# Nanobody mutations against a WYL domain-containing protein

The starting design is a 124-residue nanobody, modelled against a WYL domain-containing protein from Pirellulaceae.

Target: MNRIKSSQQASSRSHAISRVRQQVSKAMRDPDRWVIRITYRDADGVVTDRRVSPTRWKNDYLFRALCTGRGDHRQFDIRRIESIKLDNAADVLMHEGVIKK

Starting nanobody: QVKLEESGGGLVQAGGSLRLSCAASERSLRFLPVAWFRQAPGAEREFVAVILGMRGGPYYADSVKGRFTISRDNAKVTVYLQMNNLKREDTAVYFCAVIDLFATGSNLLDNAYWGQGTQVTVSS

A model of the two together, with the target as the first chain:
């Protein structure tokens, strides 16, 4: 039981990281259409929930993203992303009442 | 401090054309969606068009679709609204807004950067 459970957790974590990488890359390839919304735990344990726009990979785990409307960039580690959603920017604007009809 | 400057408004006969411009003071805003809104006297502000980034969108209100075109220049400094086949119903003050998708608040329009507006008046 414990070995099987441990193996399934390792495989699930690997698939989760792979899915995060795919979603970050998708948003990076078409930043006009996609933003990502992430829950992120930094090295100090501080949790944030924010929209970011990935701009480039630094390596297999680290990417840089626009994180403010004033063009500030931050580095993110996909292993520290606790949740991720790929948001269509137009859908966000419709939901928030910017786009109507 | 962020500043938006609208220009290009004026008086035009029905069926005519105008091009509005919206220039942001900071190039850092060039990645954000830019929307045009309009407000006629006694009416609520209504959405006209939005461009999401370089090529994202554009999206239009049904009332202007096919007549208005939103675009962004190559340097992404200025957003344009080309208004063709203007009608009396298009008479309004036109505002540009830069939408901060990264704002932590829930109301994007309240957190947007707004211009002062430019008057468009369409005579018959």

Numbering runs sequentially along each chain, without an antibody scheme. The nanobody's CDR1 sits against target L66, G69 and R70, while its CDR2 backbone hydrogen-bonds to target D32. CDR3 lies along target R51–S53 and L66–G69 and reaches target L93. Framework residues F37 and F47 cover target V98 and I99.

Every structure and binding effect here comes from computation, not experiment. Each mutant is built on and compared with the baseline, the best design so far. Residues are the nanobody's unless marked as the target's.

## 1. G56S + L101I

Does this pair enhance affinity, reduce it or leave it unchanged?

Prediction: It enhances affinity, and the mutant becomes the baseline.

In CDR3, I101 keeps leucine's backbone hydrogen bond to target R51 and contact with target L93, and adds target A89 and V92. Its branched shape may suit this hydrophobic patch. In CDR2, S56 rests against target D32, losing glycine's backbone hydrogen bond. Either mutation could be responsible.

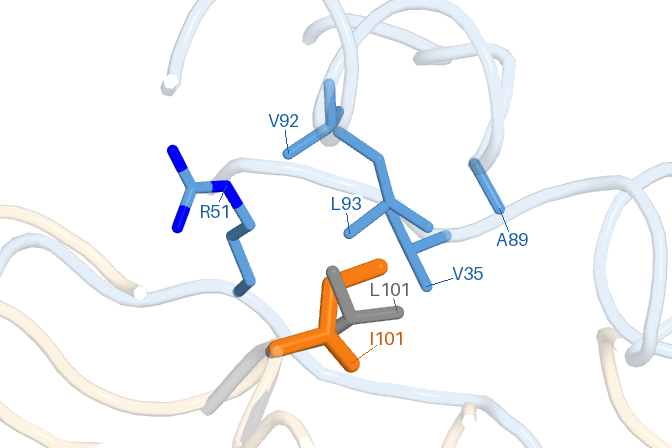
L101I near target R51, A89, V92 and L93, with the old side chain gray, the new one orange and target residues blue. In every panel, a dashed line is a polar contact in that particular model; only those that persist from model to model count as bonds in the text.

## 2. F102Y + A103V

How do these mutations affect the thermodynamic favourability of binding?

Prediction: It is essentially unaffected, so the baseline stays.

Y102 gains a hydrogen bond to target S53 and contact with target G69, but leaves target R51 and L66, possibly an even trade. V103 preserves alanine's backbone bond to target R51.

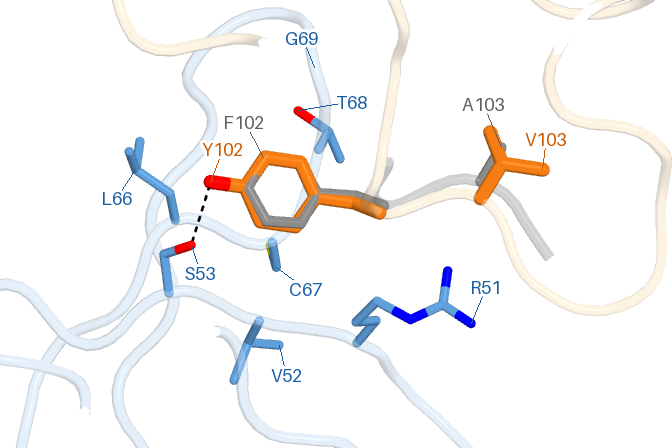
F102Y + A103V beside target R51–S53 and L66–G69.

## 3. S56T + I99L

Is this mutant an upgrade or a downgrade for binding?

Prediction: A large downgrade.

T56 still touches target D32 and adds a backbone hydrogen bond to it. In CDR3, L99 meets target V98 as isoleucine did. F47 and I101 lose target K100 and A89, respectively, but these small shifts do not explain the drop.

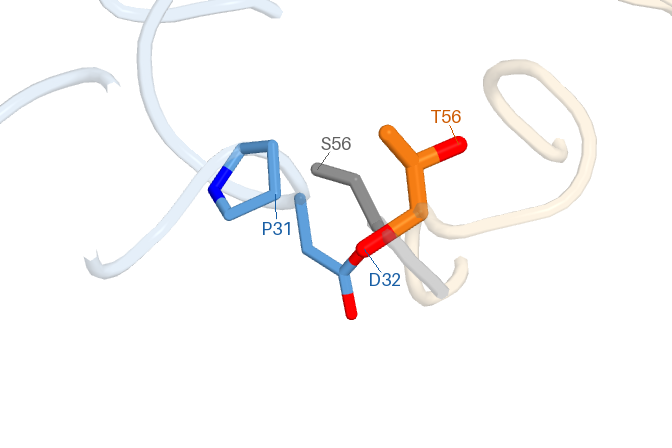
S56T near target P31 and D32, with the old binder laid onto the new pose.

## 4. S28N + S56R

Is this pair affinity-enhancing, affinity-reducing or neutral?

Prediction: Affinity-reducing.

In CDR1, N28 adds a hydrogen bond to the backbone of target R70. R56 stays against target D32 and forms a salt bridge with target D30, but also approaches target R33. Repulsion between the arginines may outweigh the gains.

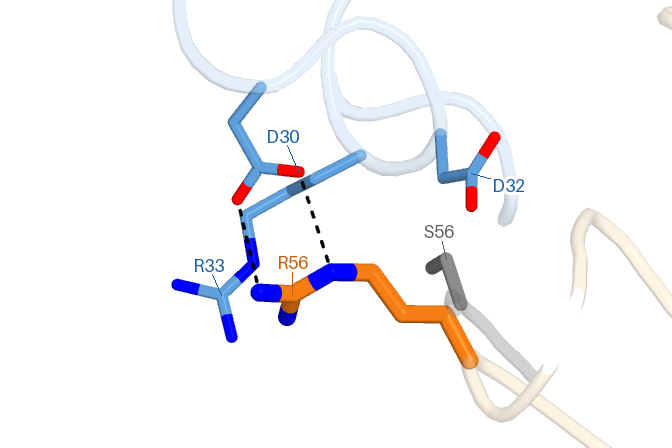
S56R among target D30, D32 and R33.

## 5. M54Y + Y59D

What happens to the favourability of binding?

Prediction: It falls sharply.

In CDR2, Y54 retains the backbone bond to target D32. D59 exchanges tyrosine's packing against target A90 and I99 for a salt bridge with target K101. An exposed charge pair is probably poor compensation for that hydrophobic contact.

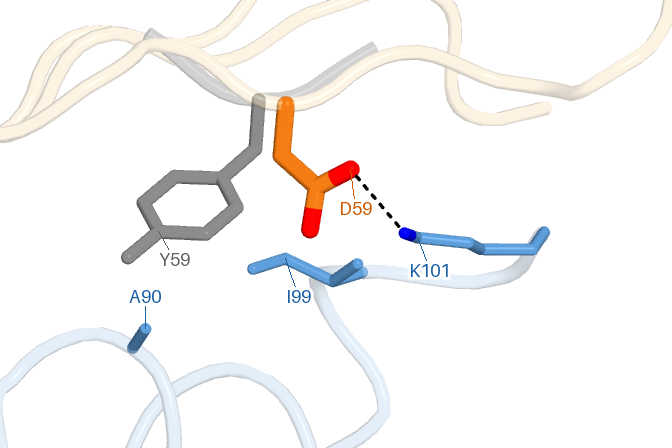
Y59D with target A90, I99 and K101.

## 6. I101W + N107K

Does binding get an upgrade or a downgrade?

Prediction: A substantial downgrade.

W101 keeps its hold on target R51 and A89 and reaches target V35, but abandons target V92 and L93. The ring may be too bulky to sit as isoleucine does. CDR3 position 107 only grazes target E96, before and after.

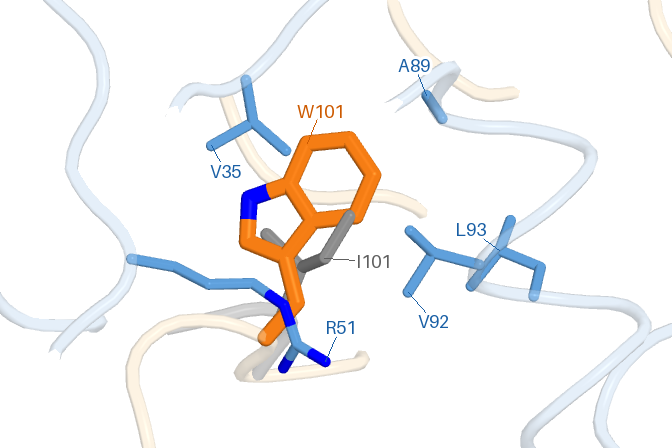
I101W amid target V35, R51, A89, V92 and L93.

## 7. R55I + T104Y

How would you categorise the effect on affinity?

Prediction: Affinity-reducing.

In CDR2, I55 loses the backbone bond to target D32. In CDR3, Y104 moves from target R50 to target R37, D49 and R51, hydrogen-bonding to the first, while A103 loses its backbone bond to target R51. The lost backbone bonds may be the cost.

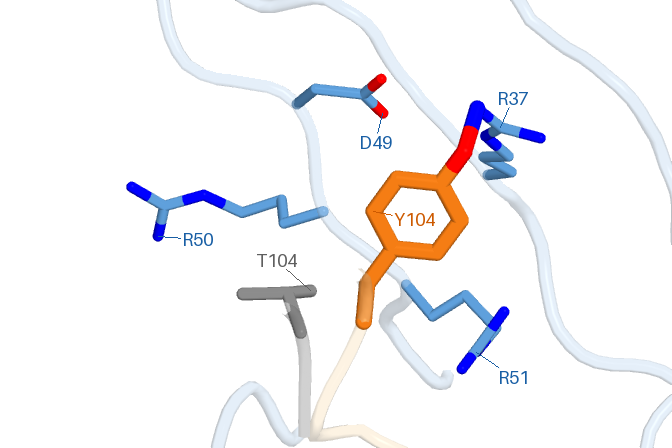
T104Y beside target R37 and D49–R51.

## 8. V50R + Y113I

Does binding become more or less favourable?

Prediction: Less favourable.

In CDR2, R50 gives up valine's contact with target I99 and hydrogen-bonds to the backbone of target A90. At the end of CDR3, I113 loses tyrosine's faint contact with target R70. The pose shifts, perhaps because a long, charged side chain fits this hydrophobic spot poorly.

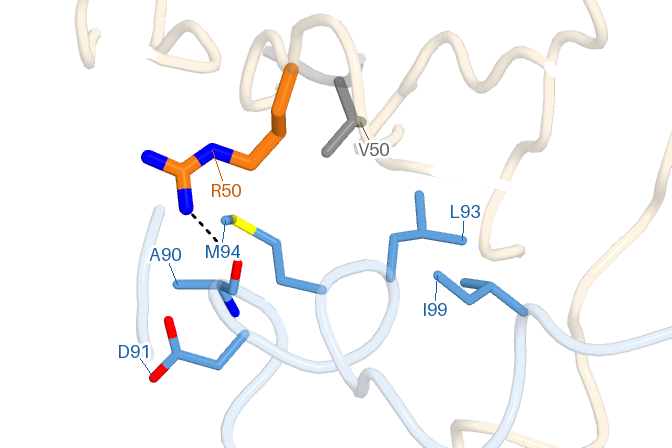
V50R near target A90, L93, M94 and I99.

## 9. L32F + G53W

Upgrade or downgrade for binding?

Prediction: An upgrade, carried forward as the baseline.

In CDR1, F32 extends leucine's contact with target G69 to target G71. In CDR2, glycine hardly reaches the target, whereas W53 lies against target P31 and L66 and forms a backbone bond to target D32. The rings plausibly fill unused space, though their contributions are not separated.

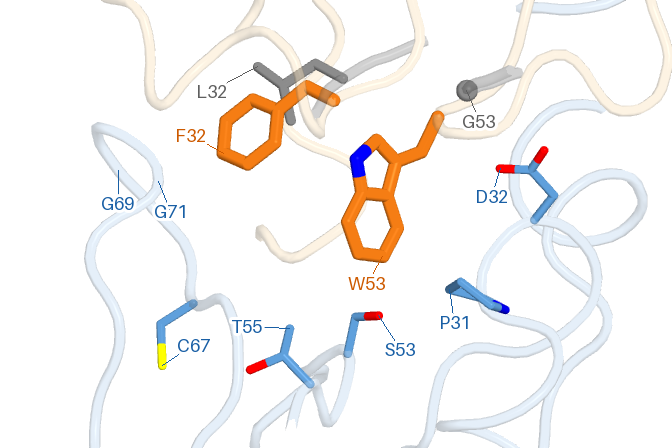
L32F + G53W with target P31, D32, G69 and G71.

## 10. R55L + Y59R

Is affinity enhanced, reduced or unchanged?

Prediction: Reduced.

L55 maintains the backbone bond to target D32. R59 still meets target I99 but loses target A90. As with aspartate, a charged residue seems a poor substitute for this tyrosine.

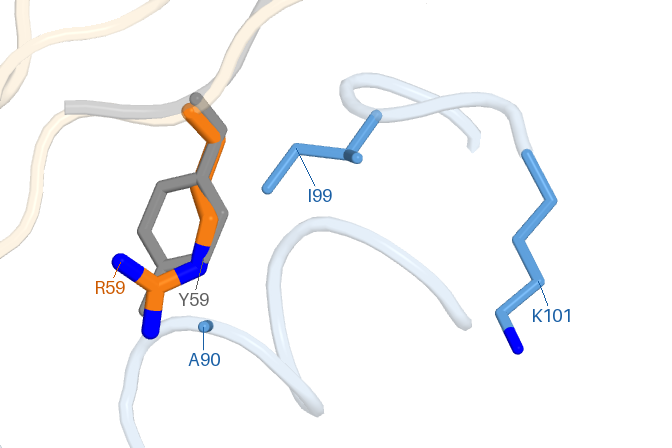
Y59R near target A90, I99 and K101.

## 11. G57T + T104V

How does the favourability of binding respond?

Prediction: It goes up, and this mutant becomes the baseline.

In CDR2, glycine makes no lasting contact, but T57 hydrogen-bonds to target D32 through both backbone and side chain. V104 broadens threonine's contact with target R51 to include target R37 and R50, probably using the arginines' hydrocarbon stems. Both changes could help.

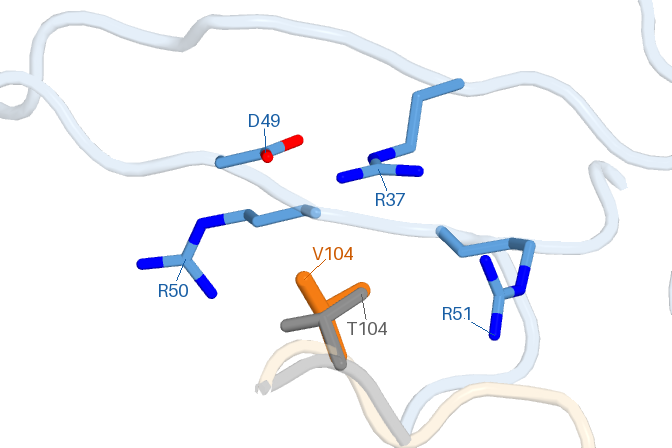
T104V against target R37, R50 and R51.

## 12. F32V + R55D

Is this a step up or down for binding?

Prediction: A step down.

V32 still touches target G69, but nearby E26 loses its salt bridge to target R70. D55 keeps its backbone bond yet places negative charge near target D30 and D32. Repulsion and a loosened CDR1 are both plausible causes.

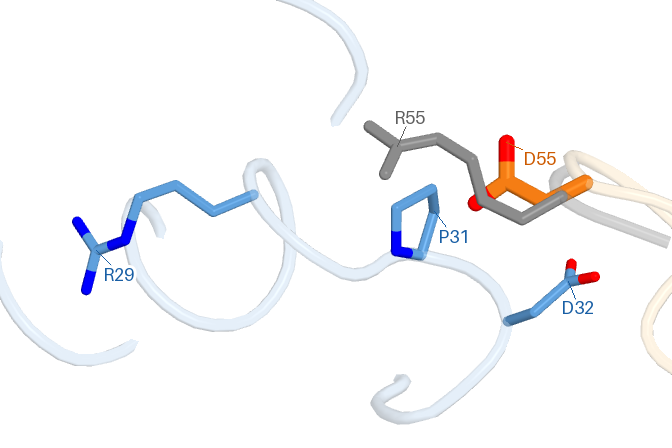
R55D beside target R29, P31 and D32.

## 13. F32W + I101L

Which category fits: affinity-enhancing, affinity-reducing or neutral?

Prediction: Affinity-reducing.

W32 moves from target G69 to target R70. L101 retains target R51 and L93 but swaps target A89 for V92. The result fits a preference for isoleucine, although the larger ring could also be responsible.

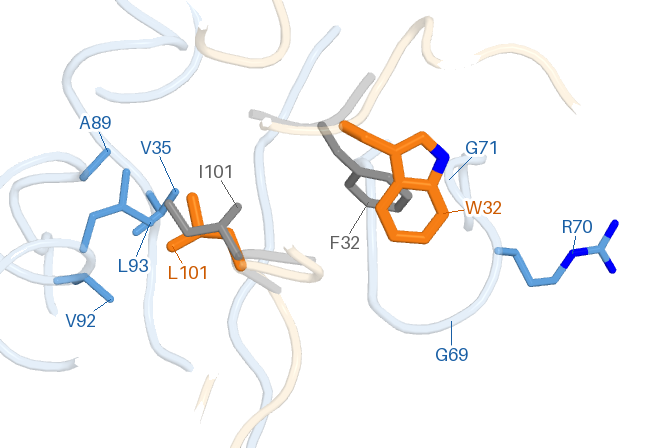
F32W + I101L with target G69–G71, A89, V92 and L93.

## 14. V104I + S106R

What is the effect on thermodynamic favourability?

Prediction: Little or none, and the baseline stands.

I104 keeps valine's contacts and adds target D49. In CDR3, R106 only brushes target E96, as serine does, so the opposite charges apparently contribute little.

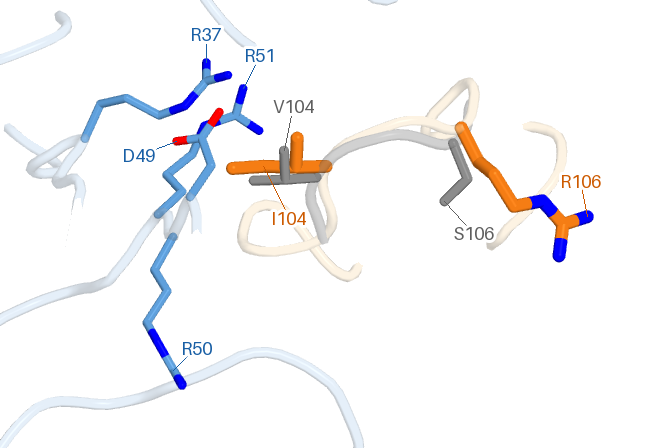
V104I alongside target R37 and D49–R51.

## 15. M54K + A103E

Is the mutant an upgrade or a downgrade for binding?

Prediction: Neither; this sideways move is not kept.

K54 preserves methionine's contact with target P31 and backbone bond to target D32. E103 keeps its backbone bond to target R51 and adds a hydrogen bond to target T68. Both positions may tolerate substitution because they bind largely through the backbone.

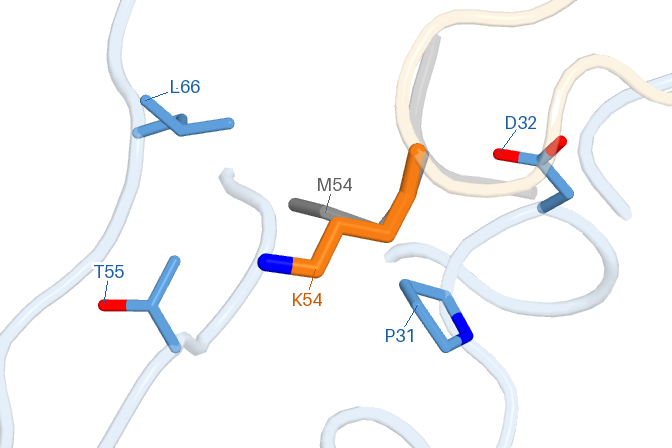
M54K near target P31 and D32.

## 16. R55L + L108F

How does this pair rate for affinity?

Prediction: About neutral, leaving the baseline in place.

L55 reproduces arginine's contacts with target P31 and D32, suggesting that positive charge is dispensable here. In CDR3, F108 spreads from target E96 onto target V92, L93 and V98, without evident benefit.

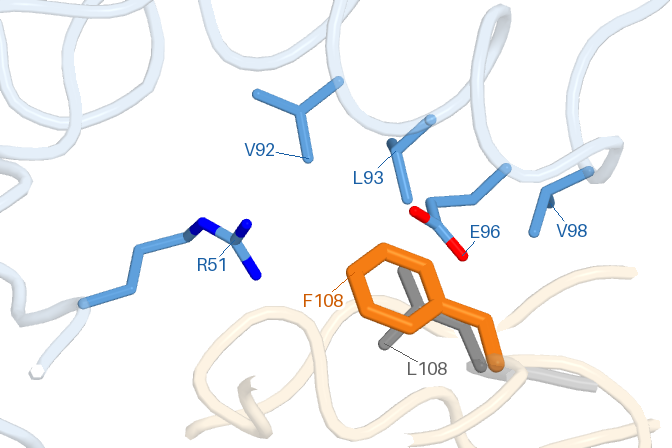
L108F with target V92, L93, E96 and V98.

## 17. A35Y + W53N

Which way does the favourability of binding go?

Prediction: Steeply down.

In CDR1, alanine only skims target V98, whereas Y35 presses against target L93 and M94 and hydrogen-bonds to nearby backbone. N53 forms a backbone bond to target D32 but forfeits tryptophan's broad packing and hydrogen bond to target S53. The pose shifts and E26 loses target R70. Crowding, a vacated pocket or both may be responsible.

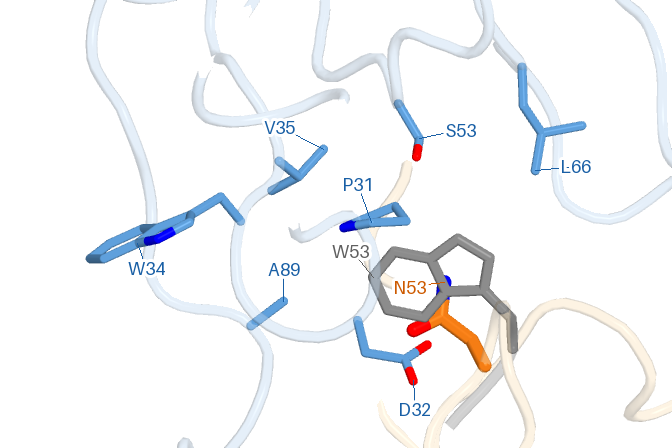
W53N among target P31, D32, V35, S53 and A89.

## What this target wants

Mutant 11 is the best design overall, carrying L32F + G53W + G56S + G57T + L101I + T104V. It is predicted to bind far better than the start, with a confidently modelled interface.

Final nanobody: QVKLEESGGGLVQAGGSLRLSCAASERSLRFFPVAWFRQAPGAEREFVAVILWMRSTPYYADSVKGRFTISRDNAKVTVYLQMNNLKREDTAVYFCAVIDIFAVGSNLLDNAYWGQGTQVTVSS

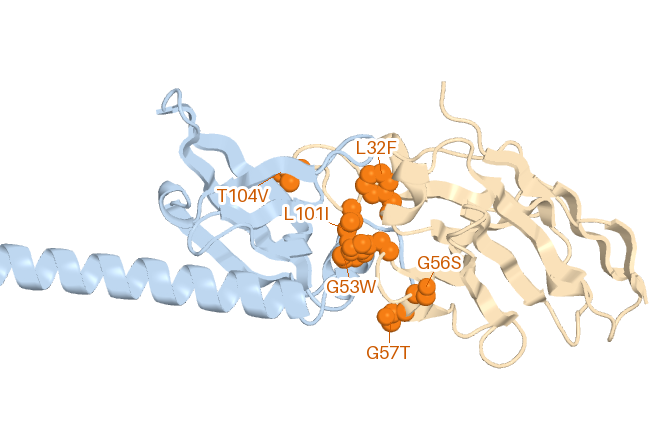
The final complex, with the target pale blue, the binder pale orange and side chains that differ from the start as orange spheres.

With the caveat that mutations come in pairs, the predictions favor a CDR2 whose backbone hydrogen-bonds to target D32, with small polar S56 and T57 and a large W53 reaching target P31, V35 and A89. They also favor aromatic F32 against target G69, and V50 and Y59 over target I99. E26 pairs with target R70, while F37 and F47 cover target V98.

In CDR3, they favor I101 against target A89 and L93, an aromatic at 102, valine or isoleucine at 104, and intact backbone bonds to target R51.

The predictions argue against charge at 50 or 59, aspartate at 55, arginine or threonine at 56, and extra bulk at 35 or 101. Hydrogen bonds or salt bridges gained at the expense of hydrophobic packing bring no predicted improvement.